The target is a peptidylprolyl isomerase, an enzyme that speeds the interconversion of cis and trans peptide bonds preceding proline.

Target sequence: MSLQVEVTQQGNGGREAKAGDSVSVHYRGTLASNGEKFDASYDRGRPLSFKLGAGQVIQGWDQGIKGMVVGEKRKLTIPPSLGYGDQKVGPIPAGSTLIFETELMAIN

Its binding site combines aromatic and aliphatic residues (Y27, F38, L48, F50, V57, I58, W61, Y84 and F100) with the charged D39, R44 and R46. Loop segments at G55–I58 and K88–I92 also form part of the site.

The binder is a nanobody, and each chain is numbered sequentially rather than by an antibody scheme. All structures and binding effects described here are computed, and none has been measured.

Starting nanobody: EVQLVESGGGLVQPGRSLTLSCAASGFTVSGYLMGWYRQAPGKQRELVAAIYGGSIDYADSVKGRFTISRDNAKNSIYLQMNSLRPEDTALYYCAAKELASVAFYWGQGTQVTVSS

Predicted starting complex, target first:
Amino acid sequence: MSLQVEVTQQGNGGREAKAGDSVSVHYRGTLASNGEKFDASYDRGRPLSFKLGAGQVIQGWDQGIKGMVVGEKRKLTIPPSLGYGDQKVGPIPAGSTLIFETELMAIN
Amino acid sequence: EVQLVESGGGLVQPGRSLTLSCAASGFTVSGYLMGWYRQAPGKQRELVAAIYGGSIDYADSVKGRFTISRDNAKNSIYLQMNSLRPEDTALYYCAAKELASVAFYWGQGTQVTVSS
């Protein structure tokens, strides 16, 4: 299964996020297998900031967030090969397909 | 910015106990994957214990001897190390990341030496 990207809310009209940009992303992550939430940046009250395309986040994010504009929301369905593979990470079992609802908050 | 400051390392005799502490700033520990890693000379850094929410994992070599805990009010994690063995000798690092991030933030480490 490959990365699936679904735009769920149109952005505010502006430039697109590109590799090398510093971006800030709100997200909610759930396991595809059972719908259980494993993480949400909203619960911490601030987005995750990172350099896009630099391998600072899982590959499914680096691929799936490229091209977003501020205010855009995307649902990313991330196979294990673009997520954590066969590695258990906290509450995420080995071999998990991940669903991330993402919102681009800023291109810094 | 994220900072992790470890303390509590030292030289101890086999069979004794130590408690390591890691004070975090720049983020709230309750929302992060927190852990202790160790690196002995000539070896790769290895997981010792990790905590996220109610989920706790231990390396097989420390199960039953080490306990990780989190104190949200002090924004800190701890490693209680009982029944220490010479093979536990290592530089112990506190580590933290958001789950979606690939890289951990690392502290500078605290040395634990178990020797007669």

Each mutant is compared with the parent, meaning the best design so far. All edits are in the binder.

## Mutant 1: L99F

What happens when L99F puts an aromatic ring into CDR3?

Result: Predicted binding is essentially unchanged, and the parent stays. Binder L99 rests against target D39 and P91 and makes a backbone hydrogen bond to Y84. Phenylalanine adds contact with target F38 and I92 and a backbone bond to D39, but binder A100 loses its own bond to target Y84. The gains and the loss may offset each other.

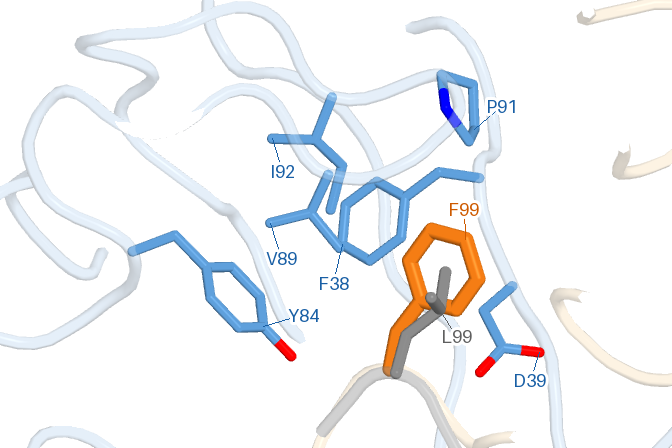
L99F beside target F38, D39, Y84, P91 and I92, with the old side chain gray, the new one orange and target residues blue. In every panel, a dashed line is a polar contact in that particular model; the text counts only contacts that most of the models share.

## Mutant 2: Y32Q, Y52R and E98W

How does the binder fare with Y32Q, Y52R and E98W, one edit in each CDR?

Result: Predicted binding is greatly reduced. In the parent, Y32 only grazes the target, Y52 hydrogen-bonds to target F38 and D39, and E98 bonds to target Y27 and forms a salt bridge with R44. The mutant cannot be placed reliably. Removing an acid and adding a base near target arginines may be unfavorable, but no single edit can be blamed.

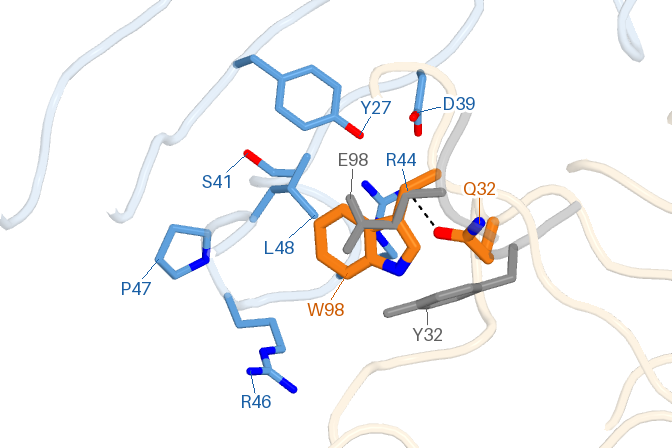
E98W and Y32Q with target Y27, D39, R44, R46 and L48.

## Mutant 3: V102W

What does V102W, a much larger side chain in CDR3, do?

Result: The predicted effect is negative. Binder V102 lies against target Q56 and V57, and its backbone hydrogen-bonds to that of Q56. The tryptophan's contacts are uncertain because no dependable pose emerges, but its bulk may disturb this close backbone pairing.

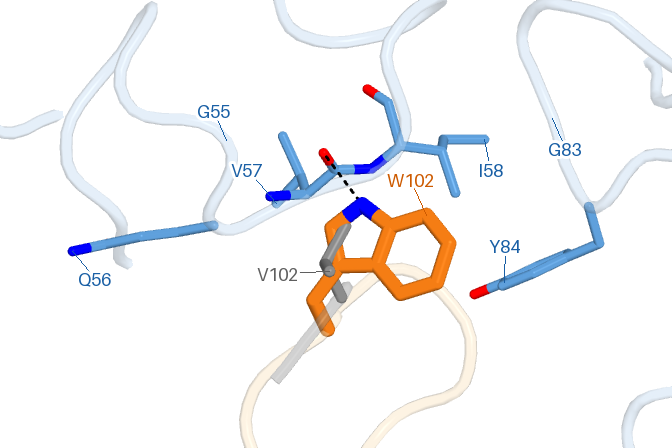
V102W with target G55, Q56, V57 and I58.

## Mutant 4: V102F

How does the smaller ring of V102F compare with the parent's valine?

Result: Predicted binding is reduced, so valine stays. Again the complex is too uncertain to show what becomes of the contacts with target Q56 and V57. Together, the two aromatic mutants suggest that room here is limited.

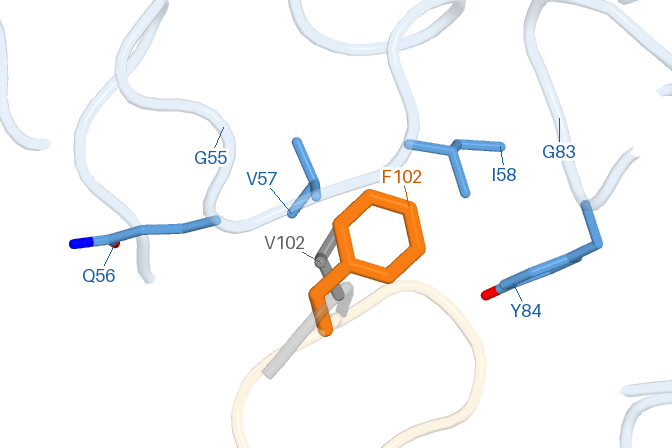
V102F with target Q56, V57, G83 and Y84.

## Mutant 5: Y52N, E98Y and A100F

What follows from combining Y52N in CDR2 with E98Y and A100F in CDR3?

Result: The predicted effect is strongly negative. The edits remove the parent's Y52 ring from target P91 and the E98 charge from target R44. They also enlarge A100, which touches target W61 and makes backbone bonds to I58 and Y84. Lost interactions and crowding are both plausible, but without a trustworthy pose the cause remains open.

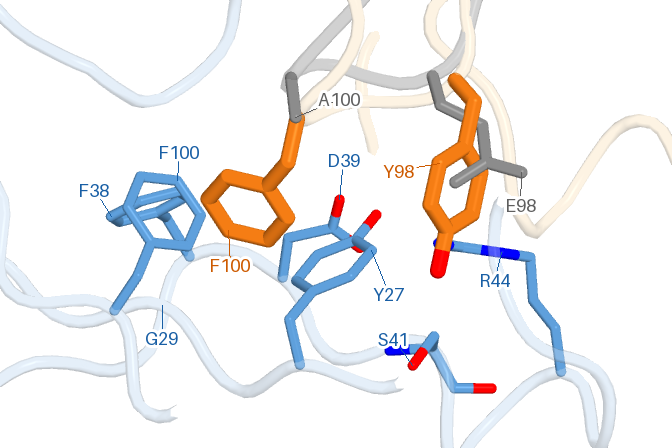
A100F and E98Y laid onto the parent's pose, with target Y27, F38, D39, R44 and F100.

## Mutant 6: G31W

What is the effect of G31W, which exchanges the smallest residue for the largest in CDR1?

Result: Predicted binding is improved, and this mutant becomes the parent. The glycine's backbone hydrogen bond to target R44 gives way to tryptophan packing against that residue. A broad aromatic face suits arginine, which may outweigh both the lost bond and the lost contact between binder L99 and target P91.

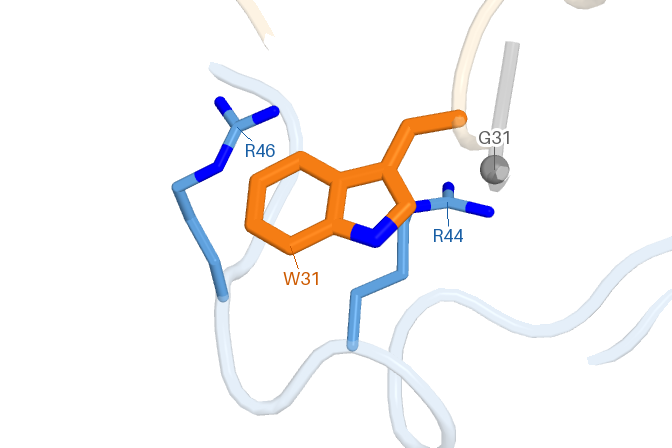
G31W with target R44 and R46.

## Mutant 7: Y52F

What happens when Y52F removes a hydroxyl group from CDR2?

Result: The predicted effect is positive, and Y52F is carried forward. Tyrosine hydrogen-bonds to target D39 and leans on P91, whereas phenylalanine packs against both. The ring appears to be the useful part, perhaps because the hydroxyl's bond does not repay the cost of leaving water.

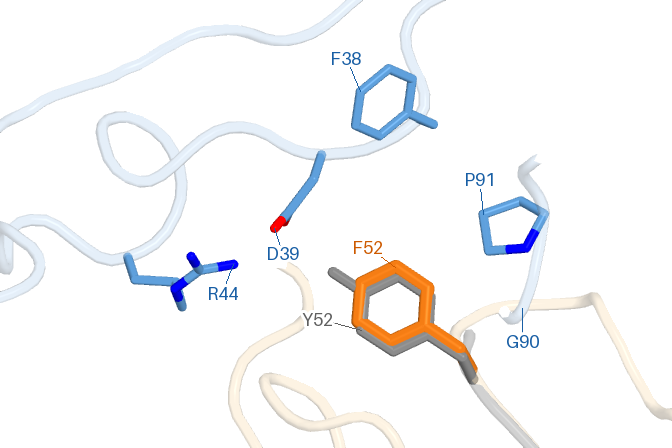
Y52F with target F38, D39 and P91.

## Mutant 8: W31E, D57N and V102T

How do W31E, D57N and V102T, spread across the three CDRs, act together?

Result: Predicted binding is sharply reduced, and the parent is kept. Binder E31 still touches target R44 and gains a salt bridge to R46. N57 replaces a salt bridge to target K88 with a hydrogen bond, while T102 adds a bond to the backbone of target G55. Losing the K88 charge pair may matter, but the contacts do not readily explain so large a drop.

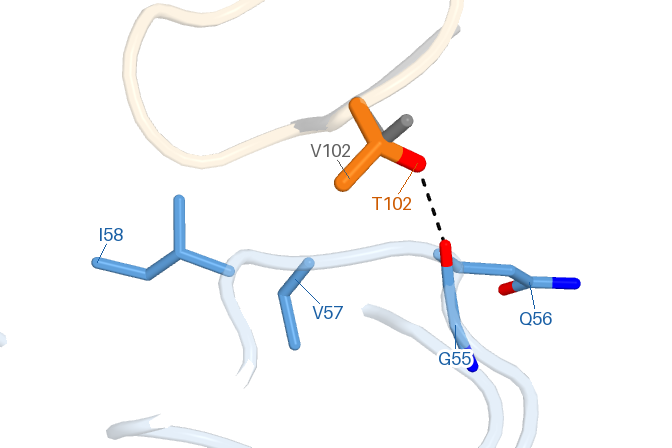
V102T with target G55, Q56, V57 and I58.

## Mutant 9: S101M

What comes of S101M, a longer and less polar side chain in CDR3?

Result: The edit improves predicted binding and joins the parent. Serine scarcely reaches target L48, Q56 and V57, while methionine settles against L48 and Q56. Covering this partly nonpolar surface apparently outweighs two losses: the salt bridge from binder E98 to target R44, and the backbone bond from binder A100 to target Y84.

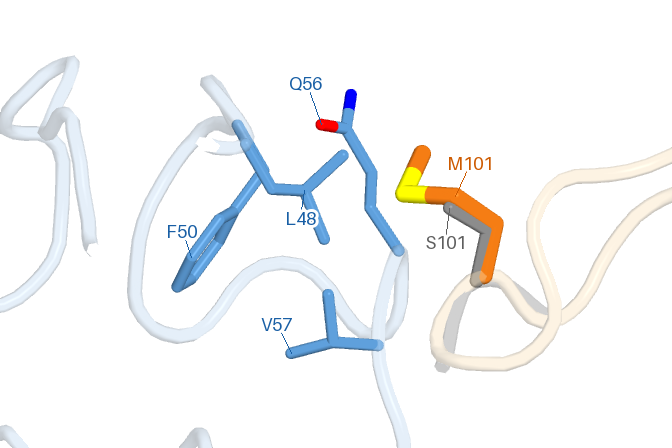
S101M with target L48, F50, Q56 and V57.

## Mutant 10: S55T

How does the extra methyl group of S55T in CDR2 affect the design?

Result: Predicted binding is about the same, so serine stays. Serine already touches target P91, and threonine extends the contact to G90. The added surface is probably too small to matter.

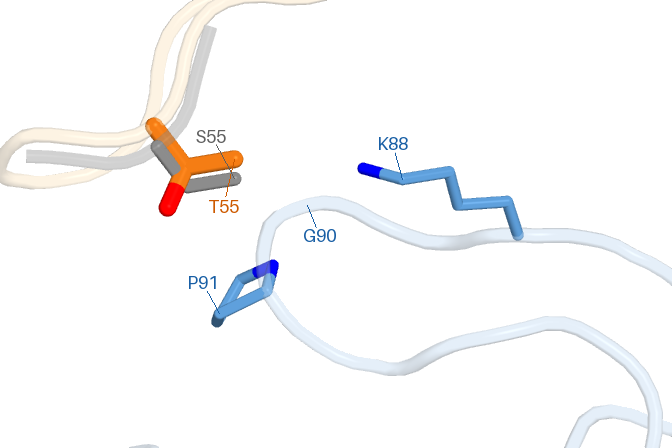
S55T with target K88, G90 and P91.

## Mutant 11: L33F

What does L33F in CDR1 do to the complex?

Result: Predicted binding is reduced, and the edit is dropped. Leucine only brushes target V89 and G90, whereas phenylalanine presses against both. Meanwhile, binder L99 loses contact with target P91 and I92, suggesting that the ring gains its place at the expense of CDR3's fit against the same loop.

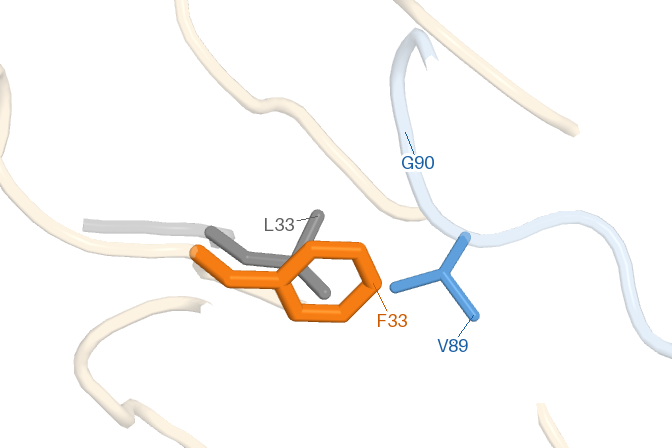
L33F with target V89 and G90.

## Mutant 12: M101Y

How does the rigid ring of M101Y compare with flexible methionine?

Result: The predicted effect is neutral, and methionine remains. Tyrosine keeps contact with target L48, exchanges Q56 for F50 and V57, and hydrogen-bonds to the S49 backbone. Binder A100 regains its bond to target Y84, while binder L99 loses target P91. The two side chains seem to cover this patch comparably well.

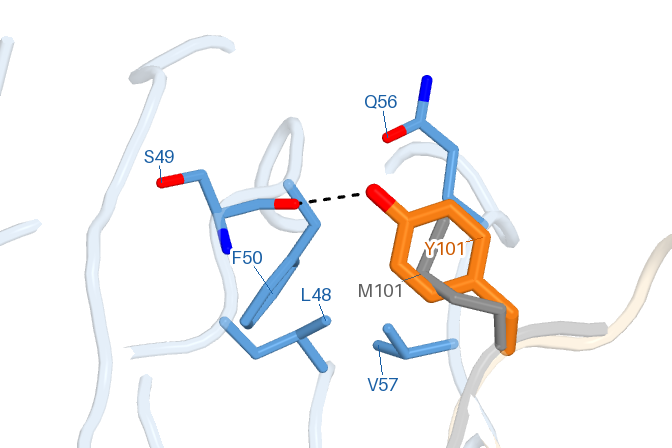
M101Y with target L48, S49, F50, Q56 and V57.

## Mutant 13: K97G

What happens when K97G removes a side chain near the start of CDR3?

Result: The predicted effect is large and negative. Binder K97 makes only glancing contact with target Y84 and V89, so direct contacts do not explain the loss, and the mutant has no reliable pose. Lysine may support the shape of CDR3, or glycine may make the loop too flexible.

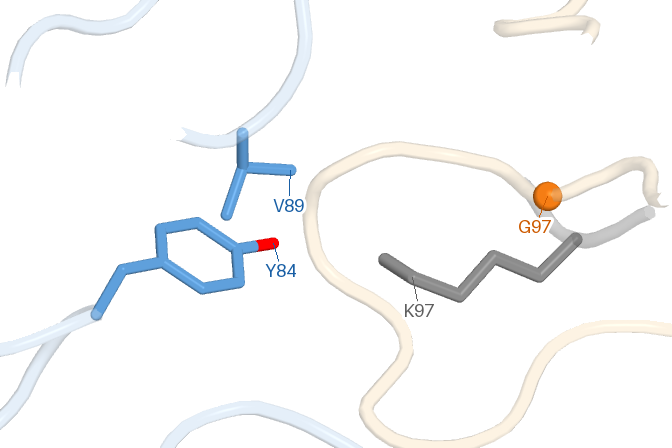
K97G with target Y84 and V89.

## Mutant 14: W31D, S55N and A100L

What is the combined effect of W31D in CDR1, S55N in CDR2 and A100L in CDR3?

Result: Predicted binding is improved, and all three edits enter the parent. Where alanine touches only target W61, leucine reaches target Y27, L48, I58, W61 and F100, and its backbone bonds to that of I58. Binder D31 stays against target R44 and forms a salt bridge with R46, which binder E98 now also pairs with. Binder N55 touches target G90 as well as P91, although binder L99 loses P91. Filling the hydrophobic pocket is an attractive explanation, but no mutant separates the three contributions.

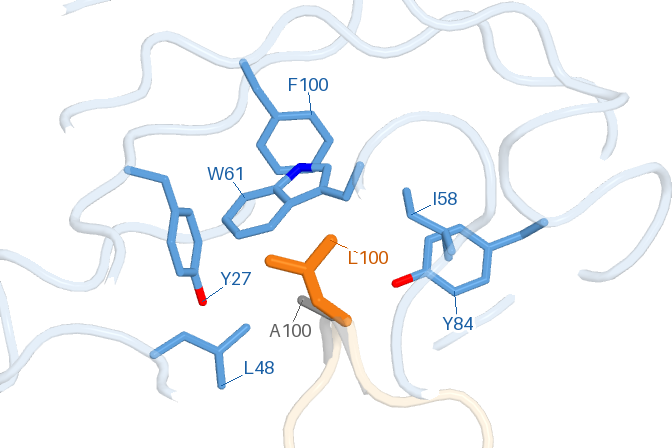
A100L with target Y27, L48, I58, W61, Y84 and F100.

## Mutant 15: L100Y

How does the design respond to L100Y, an aromatic side chain facing this largely aromatic pocket?

Result: Predicted binding is greatly reduced, so leucine stays. The parent's leucine nestles among target Y27, I58, W61 and their neighbors, but the tyrosine mutant has no well-defined placement. Tyrosine may be too long and rigid for the pocket, or its hydroxyl may lack a partner there.

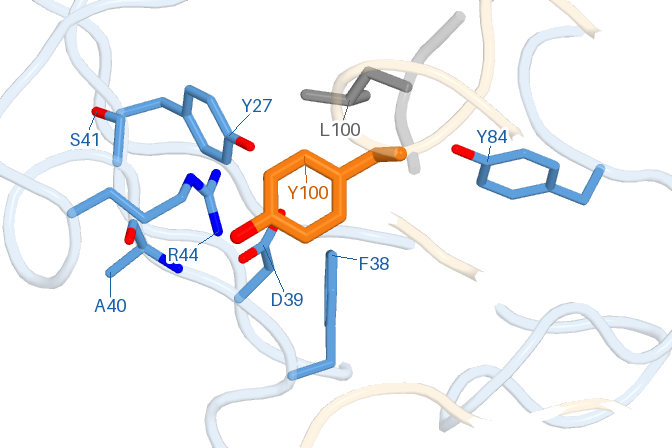
L100Y laid onto the parent's pose, with target Y27, F38, D39, R44 and Y84.

## Mutant 16: V102T

What does V102T do on its own?

Result: Predicted binding is effectively unchanged, and valine is retained. Threonine has a similar shape, preserves the contacts with target Q56 and V57, and adds hydrogen bonds to the backbones of G55 and Q56. This hints that mutant 8 suffers from its other edits or their combination, although the parent differs.

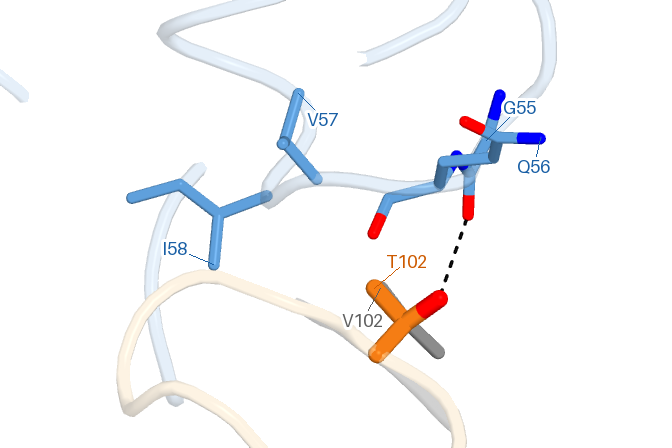
V102T beside target G55, Q56 and V57.

## Mutant 17: M101G

What follows when M101G places glycine in the middle of CDR3?

Result: The predicted effect is negative, and methionine is kept. Packing against target L48 and Q56 dwindles to faint contact with Q56 and V57, and binder E98 loses its salt bridge to target R46. Binder L100 gains a backbone bond to target Y84, apparently too little to compensate.

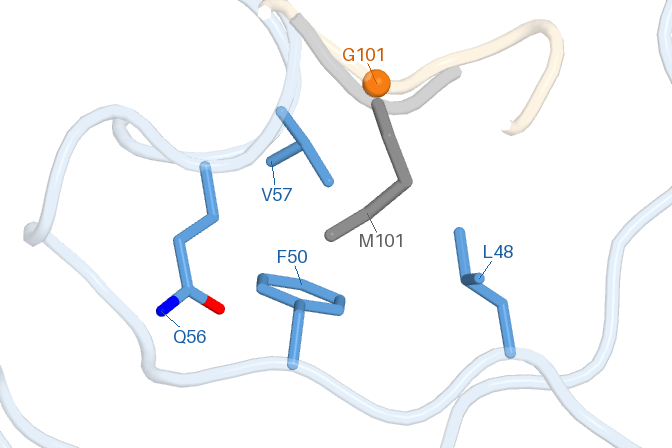
M101G with target L48, F50, Q56 and V57.

## What this target wants from a binder

The best design is mutant 14, which differs from the start by G31D, Y52F, S55N, A100L and S101M. Its predicted binding is greatly improved over the start, and its interface is modelled with confidence.

Final nanobody: EVQLVESGGGLVQPGRSLTLSCAASGFTVSDYLMGWYRQAPGKQRELVAAIFGGNIDYADSVKGRFTISRDNAKNSIYLQMNSLRPEDTALYYCAAKELLMVAFYWGQGTQVTVSS

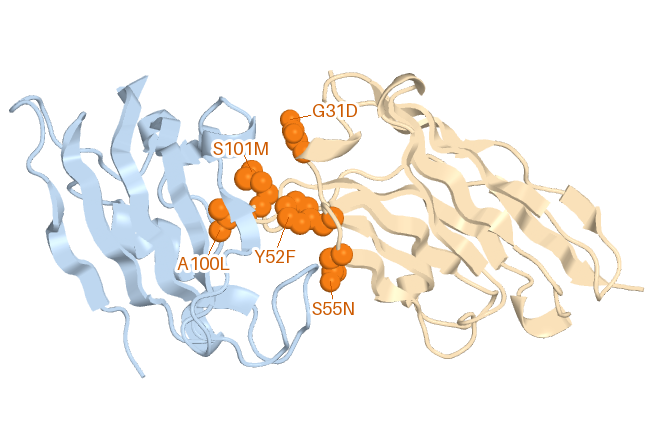
The whole final complex, with the target pale blue, the binder pale orange and side chains that differ from the start as orange spheres.

The predictions favor a hydrophobic CDR3 with side chains of well-matched size. Binder L99 meets target F38, D39 and I92, and phenylalanine serves about equally. Binder L100 occupies the pocket around target W61, methionine or tyrosine at 101 covers target L48, and a compact valine or threonine at 102 sits against target Q56 and V57. Backbone hydrogen bonds tie this stretch to target Y84, I58 and Q56.

Around that core, the favored design places binder F52 against target D39 and P91, and N55 against target G90 and P91. Its acids face the target's bases: D31 and E98 pair with R46, and D57 with K88. Tryptophan is also preferred to glycine at binder position 31, while acids there appear only in combinations, with opposite outcomes.

The predictions disfavor aromatic rings at binder position 102, tyrosine and possibly phenylalanine at 100, phenylalanine at 33, and glycine at 97 or 101. Removing the charge of binder D57 or E98 also looks risky, though that evidence comes only from combined edits. Added contacts alone do not guarantee improved predicted binding, and a residue that hardly touches the target can still matter.